The target is an HxlR family transcriptional regulator from Actinomycetes.

Target sequence: MTELRLEEAVARNWDVLKQTCPSRTALTKITSTCTALTLLALGEMRQRFSDLQAAVGGISRKTLSDTLRHLERDGIVARHEMSTMPRRVDYELTPLGRTLLEPLTVLIRWTETHFDDILAARAHYDAQAAGTA

Starting minibinder sequence: PPSRFVQAMQAFLDGSDPEGARQFLDLMRAFFGDDDDDDDEDEEGREIQFKNLARLMLRILARSQ

The predicted pose of the binder on its target:
Amino acid sequence: MTELRLEEAVARNWDVLKQTCPSRTALTKITSTCTALTLLALGEMRQRFSDLQAAVGGISRKTLSDTLRHLERDGIVARHEMSTMPRRVDYELTPLGRTLLEPLTVLIRWTETHFDDILAARAHYDAQAAGTA
Amino acid sequence: PPSRFVQAMQAFLDGSDPEGARQFLDLMRAFFGDDDDDDDEDEEGREIQFKNLARLMLRILARSQ
């Protein structure tokens, strides 16, 4: 059952590895530093735009706005316009967006667990490359 | 006792261990590399983003789940 469904998905999506595949673009966006920071910051609390910009840091208003627009379009983030006297826009994770916190947390824990293994592998590779170059 | 990954992140944030900080940065660039577009980002802005990411990750890891 599950194995058969996986094989069907692979067979139908052999072209998924092509540069025009939308799912490949979405995966790239999710793993960008700005997107990861935005998701993690919103996982702690609902935030206004200026607080998100400060939490991400080193980012233009345009780039953060574009990131949030894409996340809103994908149903990951909800945007709330407040009718307050200084205009205020708040953002929060939708229920769908909250499902992304677990995979991100797993990746962070994986990185902590295997940090020494990765460093050892890099050192081994670099020593061999230096010896042959 | 803090893991080596946590120690490397802390070294990156406070500048106490240049080798640990470099190891953390190299991993973050490989793992969280932005796409080919570059967005005219400067390296200073990227470093700020990585510092803020490190702070968030430290809080997540400290929660022990």
């Amino acid at each position: 059952m599950t194995e058969l469904r996986l094989e069907e998905a692979v067979a139908r999506n052999w072209d998924v590895l092509k540069q025009t595949c939308p799912s490949r673009t979405a995966l790239t966006k999710i793993t960008s530093t700005c997107t990861a920071l935005t998701l993690l910051a919103l996982g702690e609390m609902r935030q206004r735009f200026s607080d998100l910009q400060a939490a991400v840091g080193g980012i233009s208003r345009k780039t953060l706005s574009d990131t949030l627009r894409h996340l809103e379009r994908d149903g990951i983030v909800a945007r709330h316009e407040m009718s307050t006297m200084p205009r205020r826009v708040d953002y929060e994770l939708t229920p769908l967006g909250r499902t992304l916190l677990e995979p991100l947390t797993v990746l962070i824990r994986w990185t902590e667990t295997h940090f020494d293994d990765i460093l050892a592998a890099r050192a081994h590779y670099d020593a061999q490359a230096a010896g042959t170059a | 006792p803090p893991s080596r990954f946590v120690q490397a992140m802390q070294a990156f944030l406070d500048g106490s261990d240049p080798e640990g900080a470099r190891q953390f940065l190299d991993l973050m660039r490989a793992f969280f590399g932005d796409d080919d577009d570059d967005d005219d980002e400067d390296e200073e802005g990227r470093e700020i983003q990585f510092k803020n990411l490190a702070r968030l990750m430290l809080r997540i890891l400290a929660r022990s789940q």

All structures and changes in binding described here are computational predictions, unconfirmed by measurement.

## Step 1: Ser3Ile + Ile48Leu

Put simply, Ser3Ile + Ile48Leu is predicted to make binding much weaker. In the parent, binder Ser3 hydrogen-bonds to target Glu112, and binder Ile48 lies against the target loop at Gly57 and Gly58. Isoleucine lacks serine's hydroxyl, and leucine branches differently from isoleucine. The mutant cannot be placed reliably, neither mutation can be singled out, and the parent is kept.

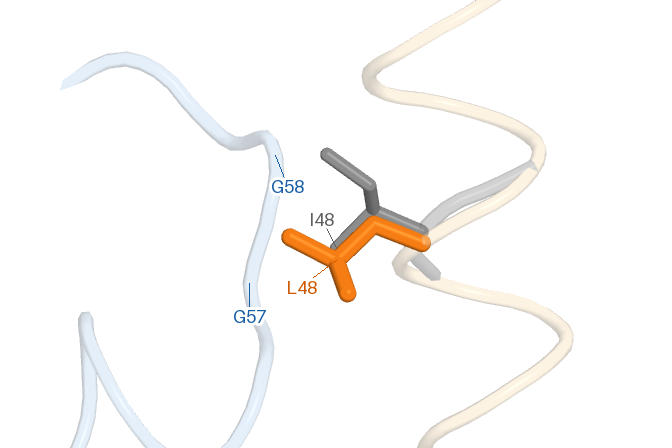
Ile48Leu near target Gly57 and Gly58, with the old side chain gray, the new one orange and target residues blue. The close-ups each come from a single predicted structure, whose polar contacts are dashed; the text goes by what most predictions agree on, which may be fewer bonds.

## Step 2: Phe5Tyr

Once Phe5Tyr is made, the binder is expected to grip more loosely than the parent. Phe5, in the binder's first helix, rests against target Thr111, Glu112 and Phe115. Tyrosine keeps these neighbors and hydrogen-bonds to Thr111, while binder Leu27 loses touch with that threonine. The new bond may not repay the cost of taking a hydroxyl out of water. The mutation is dropped.

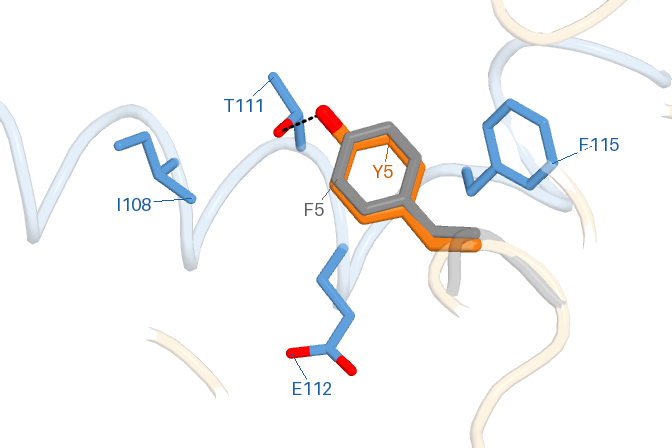
Phe5Tyr with target Ile108, Thr111, Glu112 and Phe115.

## Step 3: Arg4Tyr + Leu27Arg

For Arg4Tyr + Leu27Arg, the prediction is far looser binding. Binder Arg4 forms a salt bridge with target Asp116, and Leu27, in the binder's second helix, covers target Thr111, Phe115 and Ile118. Removing the bridge and putting a charge on a hydrophobic patch could both be costly, but no dependable model of the complex emerges. The pair is discarded.

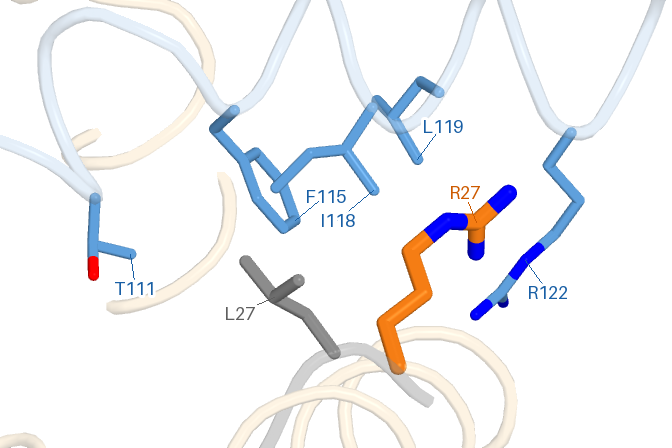
Leu27Arg with target Thr111, Phe115, Ile118, Leu119 and Arg122.

## Step 4: Gln49Leu

Gln49Leu is computed to be essentially neutral for binding. Gln49, in the binder's third helix, touches target Leu37 and Val56 and hydrogen-bonds to the Gly58 backbone. Leucine gives up that bond and lies against target Thr33, Leu37 and Ile59. Nonpolar contact plausibly compensates for the lost polar one. The parent stands.

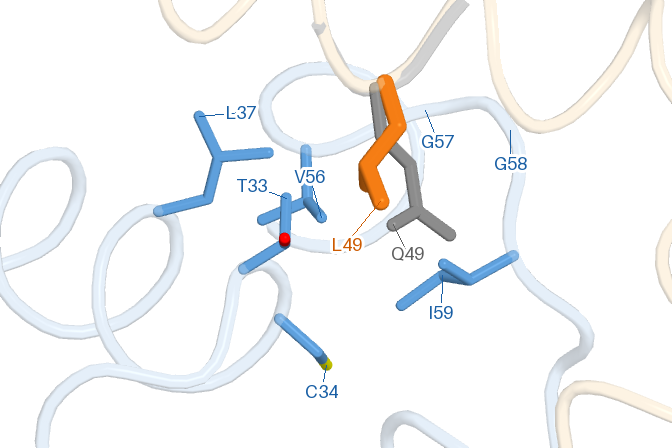
Gln49Leu with target Thr33, Leu37, Val56, Gly58 and Ile59.

## Step 5: Gln23Tyr

Gln23Tyr is predicted to make the binder stick less tightly. Gln23, in the binder's second helix, touches target Leu119. The tyrosine ring keeps this contact and reaches target Arg122, and binder Asp40 gains a hydrogen bond to target Ser60. These additions do not explain the decline, and the mutation is not retained.

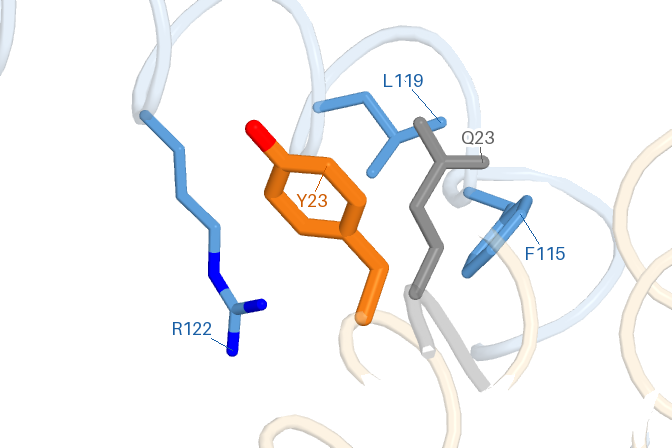
Gln23Tyr with target Phe115, Leu119 and Arg122.

## Step 6: Gln23Trp + Gln49Val

With Gln23Trp + Gln49Val in place, the modelled grip is much looser than the parent's. Tryptophan brings a large ring to the position beside target Leu119, and valine cannot make the glutamine's side-chain bond to target Gly58. The binder's position becomes uncertain. Step 5 suggests that rings suit binder position 23 poorly, but the short, branched valine may also contribute. Both are dropped.

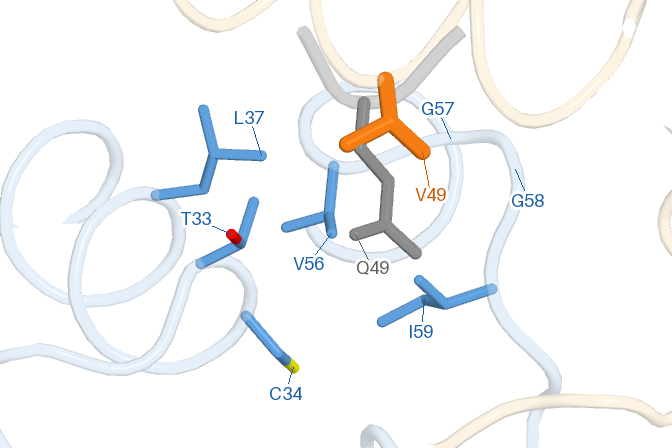
Gln49Val with target Thr33, Leu37, Val56, Gly58 and Ile59.

## Step 7: Asn52His + Met57Tyr

As for Asn52His + Met57Tyr, predicted binding falls sharply. In the parent's third helix, Asn52 hydrogen-bonds to the backbone of target Ala55 and Val56, and Met57 leans on target Ile108. Both replacements are rigid rings that might disturb a close fit, although there is no trustworthy structure to test this against. The parent is unchanged.

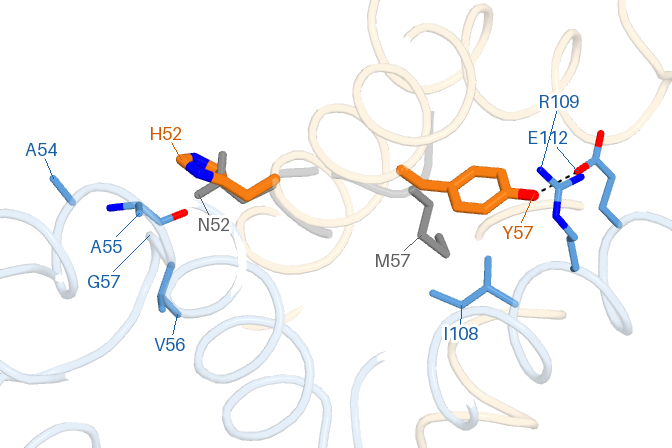
Asn52His + Met57Tyr with target Ala55, Val56, Ile108 and neighboring residues.

## Step 8: Phe5Tyr + Gln65Asp

Phe5Tyr + Gln65Asp amounts to a predicted loss for binding. Binder Tyr5 again hydrogen-bonds to target Thr111. At the binder's C terminus, Gln65 has no stable partner, and aspartate only grazes target Arg109 despite their opposite charges. The result resembles that of Phe5Tyr alone, so the aspartate offers no evident rescue. Neither is kept.

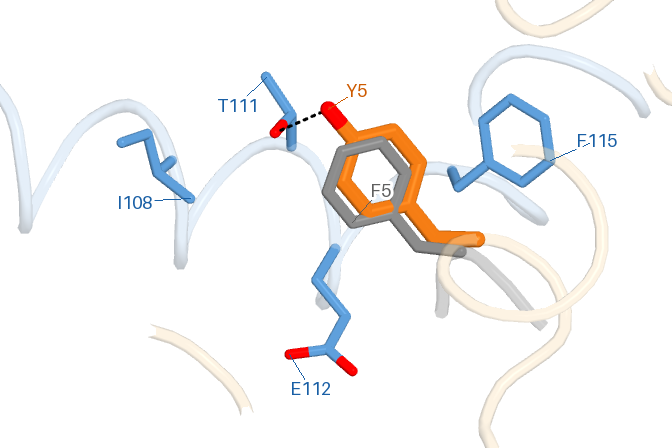
Phe5Tyr with target Ile108, Thr111, Glu112 and Phe115.

## Step 9: Arg4Tyr + Met57Ile

In short, Arg4Tyr + Met57Ile is expected to weaken binding. Binder Tyr4 still touches target Asp116 but cannot form a salt bridge, while binder Ile57 preserves the contact with target Ile108. The backbone of binder Gln23 gains a hydrogen bond to target Arg122. The missing charge pair is a plausible cause, though neither mutation is tested alone. The parent is retained.

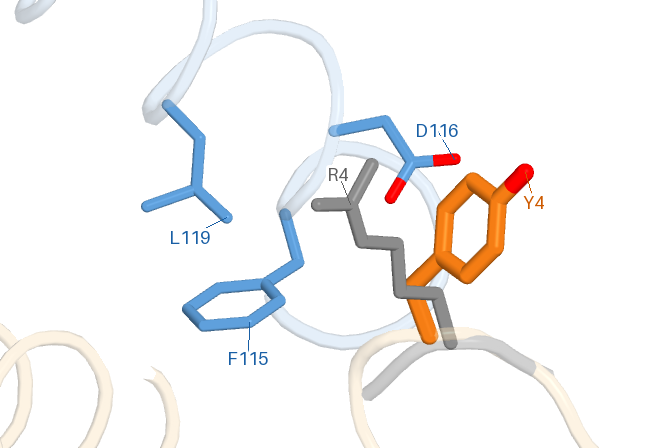
Arg4Tyr with target Phe115, Asp116 and Leu119.

## Step 10: Leu61Tyr

Once Leu61Tyr is introduced, the binder is predicted to hold the target far more loosely. Leu61, late in the binder's third helix, nestles against target Ile108, Arg109 and Glu112. With tyrosine, the model settles on no convincing arrangement. The longer, rigid side chain may not fit a space suited to leucine, and it is rejected.

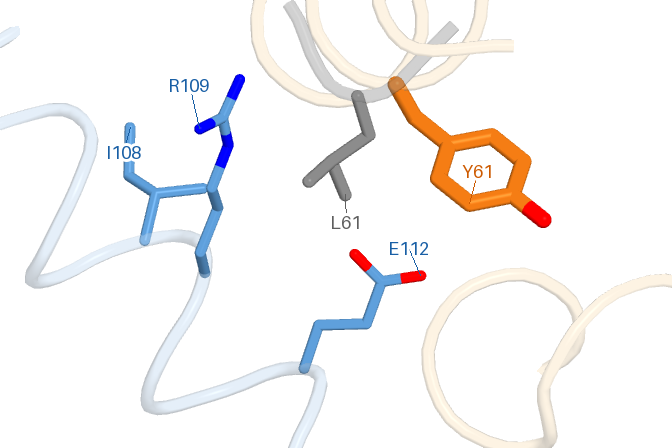
Leu61Tyr with target Ile108, Arg109 and Glu112.

## Step 11: Asp35Ser + Gln49Leu

For Asp35Ser + Gln49Leu, computed binding is much like the parent's. Binder loop position 35 makes no lasting contact as either residue. Binder Leu49 spreads over target Thr33, Leu37, Val56, Gly57 and Ile59, again trading the bond to Gly58 for nonpolar contact. This agrees with step 4, and the pair is not adopted.

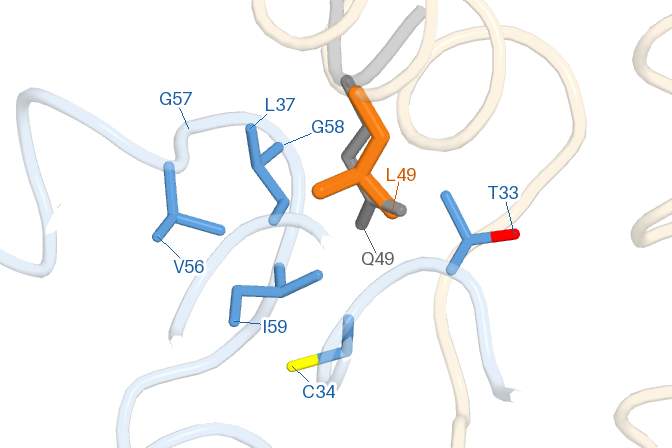
Gln49Leu with target Thr33, Leu37, Val56, Gly57 and Ile59.

## Step 12: Gln49Arg

Gln49Arg is likewise judged by the model to be neutral for binding. Arginine keeps the glutamine's contacts with target Leu37 and Val56 and its bond to the Gly58 backbone, and also reaches Cys34. Elsewhere, binder Glu41 gains a hydrogen bond to target Thr63, while binder Asn52 loses one to target Ala55. Arginine's long stem and polar tip apparently substitute for glutamine's without advantage, so Gln49 stays.

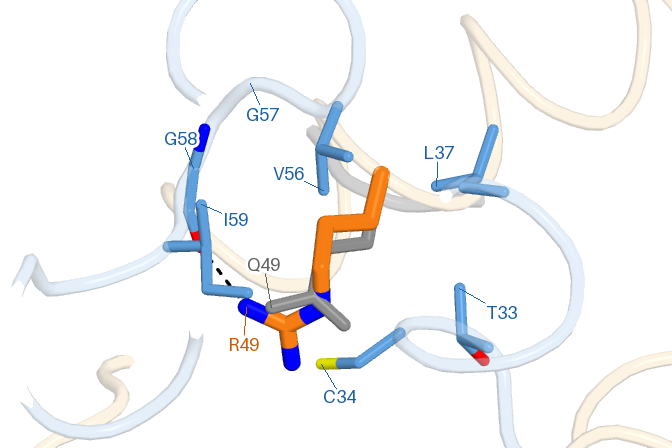
Gln49Arg with target Cys34, Leu37, Val56 and Gly58.

## Step 13: Phe5Leu + Gly45Phe

Put simply, Phe5Leu + Gly45Phe leaves predicted binding about as before. Binder Leu5 meets target Thr111, Glu112 and Phe115 as phenylalanine does, suggesting that nonpolar character matters more here than aromaticity. Binder Gly45 only skims the target loop, whereas Phe45 rests on target Gly58 and binder Ile48 loses that contact. Opposing effects cannot be excluded. The parent remains.

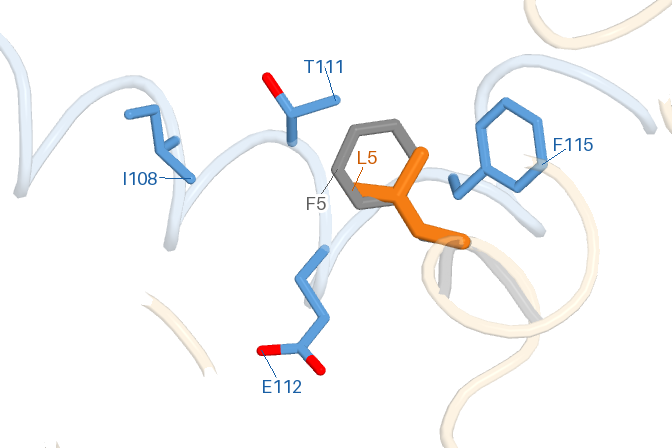
Phe5Leu with target Ile108, Thr111, Glu112 and Phe115.

## Step 14: Leu56Tyr

Once Leu56Tyr is made, the binder is expected to grip more tightly than the parent. Leu56, in the binder's third helix, touches only target Leu40. Tyrosine extends along the target helix over Leu37, Leu40, Ala41 and Glu44, although binder Ile60 loses contact with Leu40. The ring probably covers a largely hydrophobic surface that leucine leaves underused. This design becomes the parent.

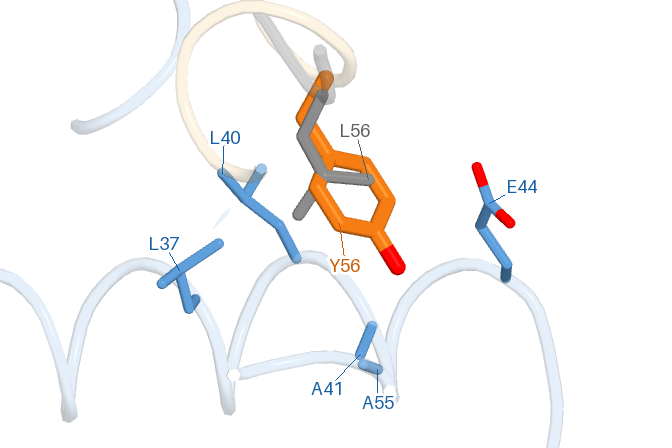
Leu56Tyr with target Leu37, Leu40, Ala41, Glu44 and Ala55.

## Step 15: Phe5Glu + Phe32Met

As for Phe5Glu + Phe32Met, the binder is predicted to bind far more weakly. Binder Glu5 hydrogen-bonds to target Thr111 and the Glu112 backbone, but brings a negative charge beside Glu112 and the Phe115 ring. Binder Met32 keeps the phenylalanine's contact with target Thr31 and adds Thr33, to which binder Asp34 also bonds. Given the earlier results at position 5, glutamate is the likelier liability, though it is not isolated. Both are discarded.

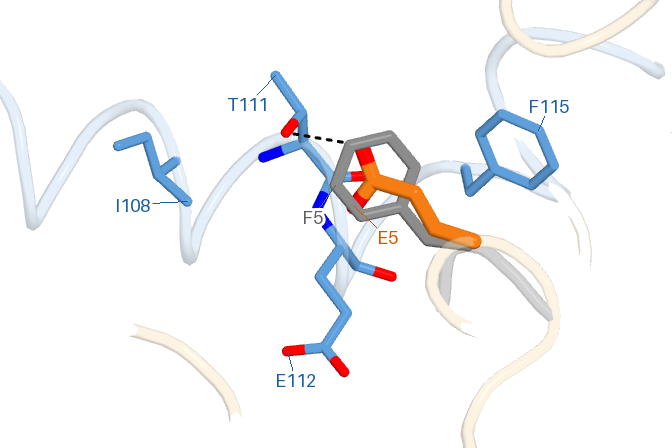
Phe5Glu with target Ile108, Thr111, Glu112 and Phe115.

## Step 16: Glu41Pro + Ser64Asn

Glu41Pro + Ser64Asn makes little difference to computed binding. Binder loop position 41 only brushes the target with either side chain. Near the binder's C terminus, asparagine turns Ser64's glancing contact with target Arg109 into a hydrogen bond. Such a peripheral bond may be worth little in competition with water. The parent is kept.

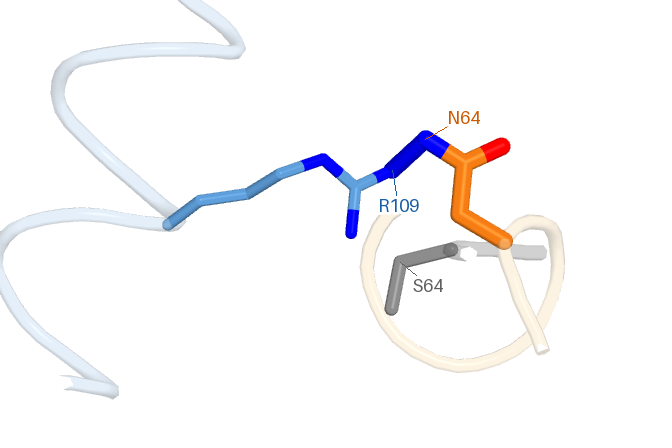
Ser64Asn with target Arg109.

## Step 17: Leu27Val + Phe31Met

Leu27Val + Phe31Met is predicted to make the binder stick more tightly. Both lie in the binder's second helix. Valine keeps target Phe115 and Ile118 as neighbors and exchanges Thr111 for Leu119. Methionine stays against target Trp110 but lacks the phenylalanine's contact with Ile118. Binder Gln49 also gains a bond to the target Gly57 backbone. Smaller hydrophobic side chains may let the helix seat better, but the credit cannot be divided. Both are carried into the new parent.

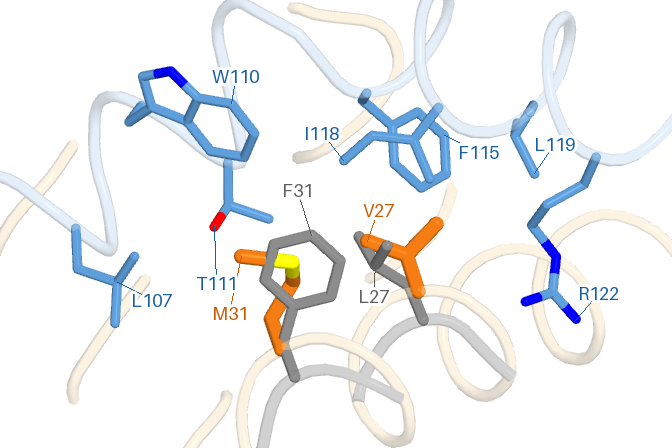
Leu27Val + Phe31Met with target Trp110, Thr111, Phe115, Ile118 and Leu119.

## Step 18: Phe5Arg

With Phe5Arg in place, the expected grip is far looser than the parent's. The binder's hydrophobic ring against target Thr111, Glu112 and Phe115 gives way to a cation, and no credible binding mode is found. Although Glu112 offers an opposite charge, the site seems to need nonpolar cover, consistent with the tyrosine, leucine and glutamate variants. Phe5 is retained.

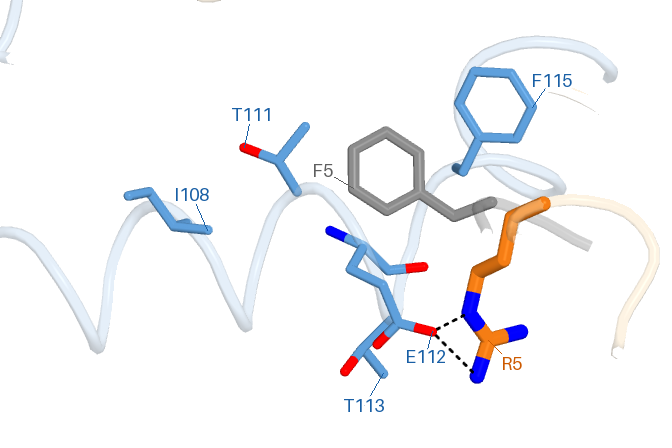
Phe5Arg with target Ile108, Thr111, Glu112, Thr113 and Phe115.

## Step 19: Leu61Ile

For Leu61Ile, predicted binding is about the same as the parent's. Binder Ile61 keeps the leucine's contacts with target Ile108 and Glu112 but not with Arg109. Taken with step 10, this suggests that the site accepts aliphatic side chains of leucine's size with either branching pattern. The mutation is not adopted.

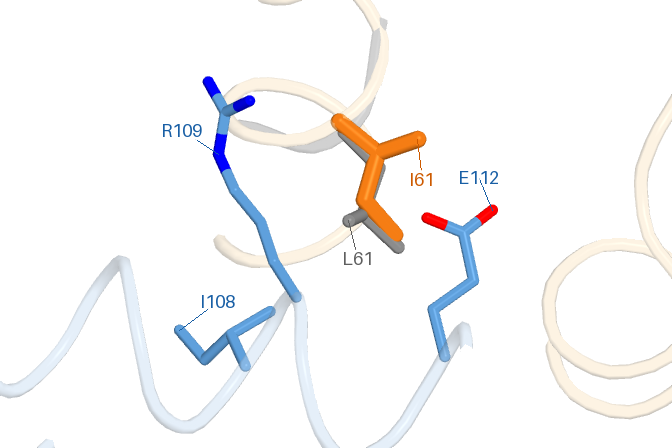
Leu61Ile with target Ile108, Arg109 and Glu112.

## Final design and target preferences

The best design, from step 17, carries Leu27Val + Phe31Met + Leu56Tyr. It has a confidently modelled interface and is predicted to bind far better than the starting design.

Final sequence: PPSRFVQAMQAFLDGSDPEGARQFLDVMRAMFGDDDDDDDEDEEGREIQFKNLARYMLRILARSQ

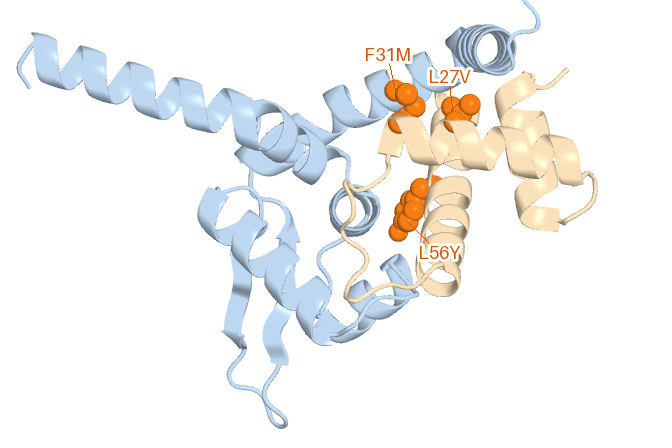
The whole final complex, with the target pale blue, the binder pale orange and side chains that differ from the start as orange spheres.

The predictions favor well-fitted hydrophobic cover on two target surfaces. On the helical face at target Leu37, Leu40, Ala41 and Glu44, they favor tyrosine over leucine at binder position 56, the only gain traced to a single mutation. Binder Leu53 also covers target Leu37, and binder Arg59 pairs with target Glu44. At the neighboring target loop, binder Gln49 and Asn52 bond to the backbone from Ala55 to Gly58, and position 49 also tolerates leucine or arginine.

On the surface from target Ile108 to Leu119, the predictions favor a nonpolar residue at binder position 5 (phenylalanine, or possibly leucine), valine and methionine together at 27 and 31, and leucine or isoleucine at 61. Binder Ser3 and Arg4, facing target Glu112 and Asp116, and Met57, against target Ile108, appear worth keeping, although they are changed only in combinations.

The predictions disfavor polar or charged groups at binder position 5, large rings at 23 and 61 and, less certainly, a charge at 27. Extra hydrogen bonds do not in themselves improve predicted binding, and the modelled gains come from adjusting the size and shape of side chains on the target's hydrophobic patches.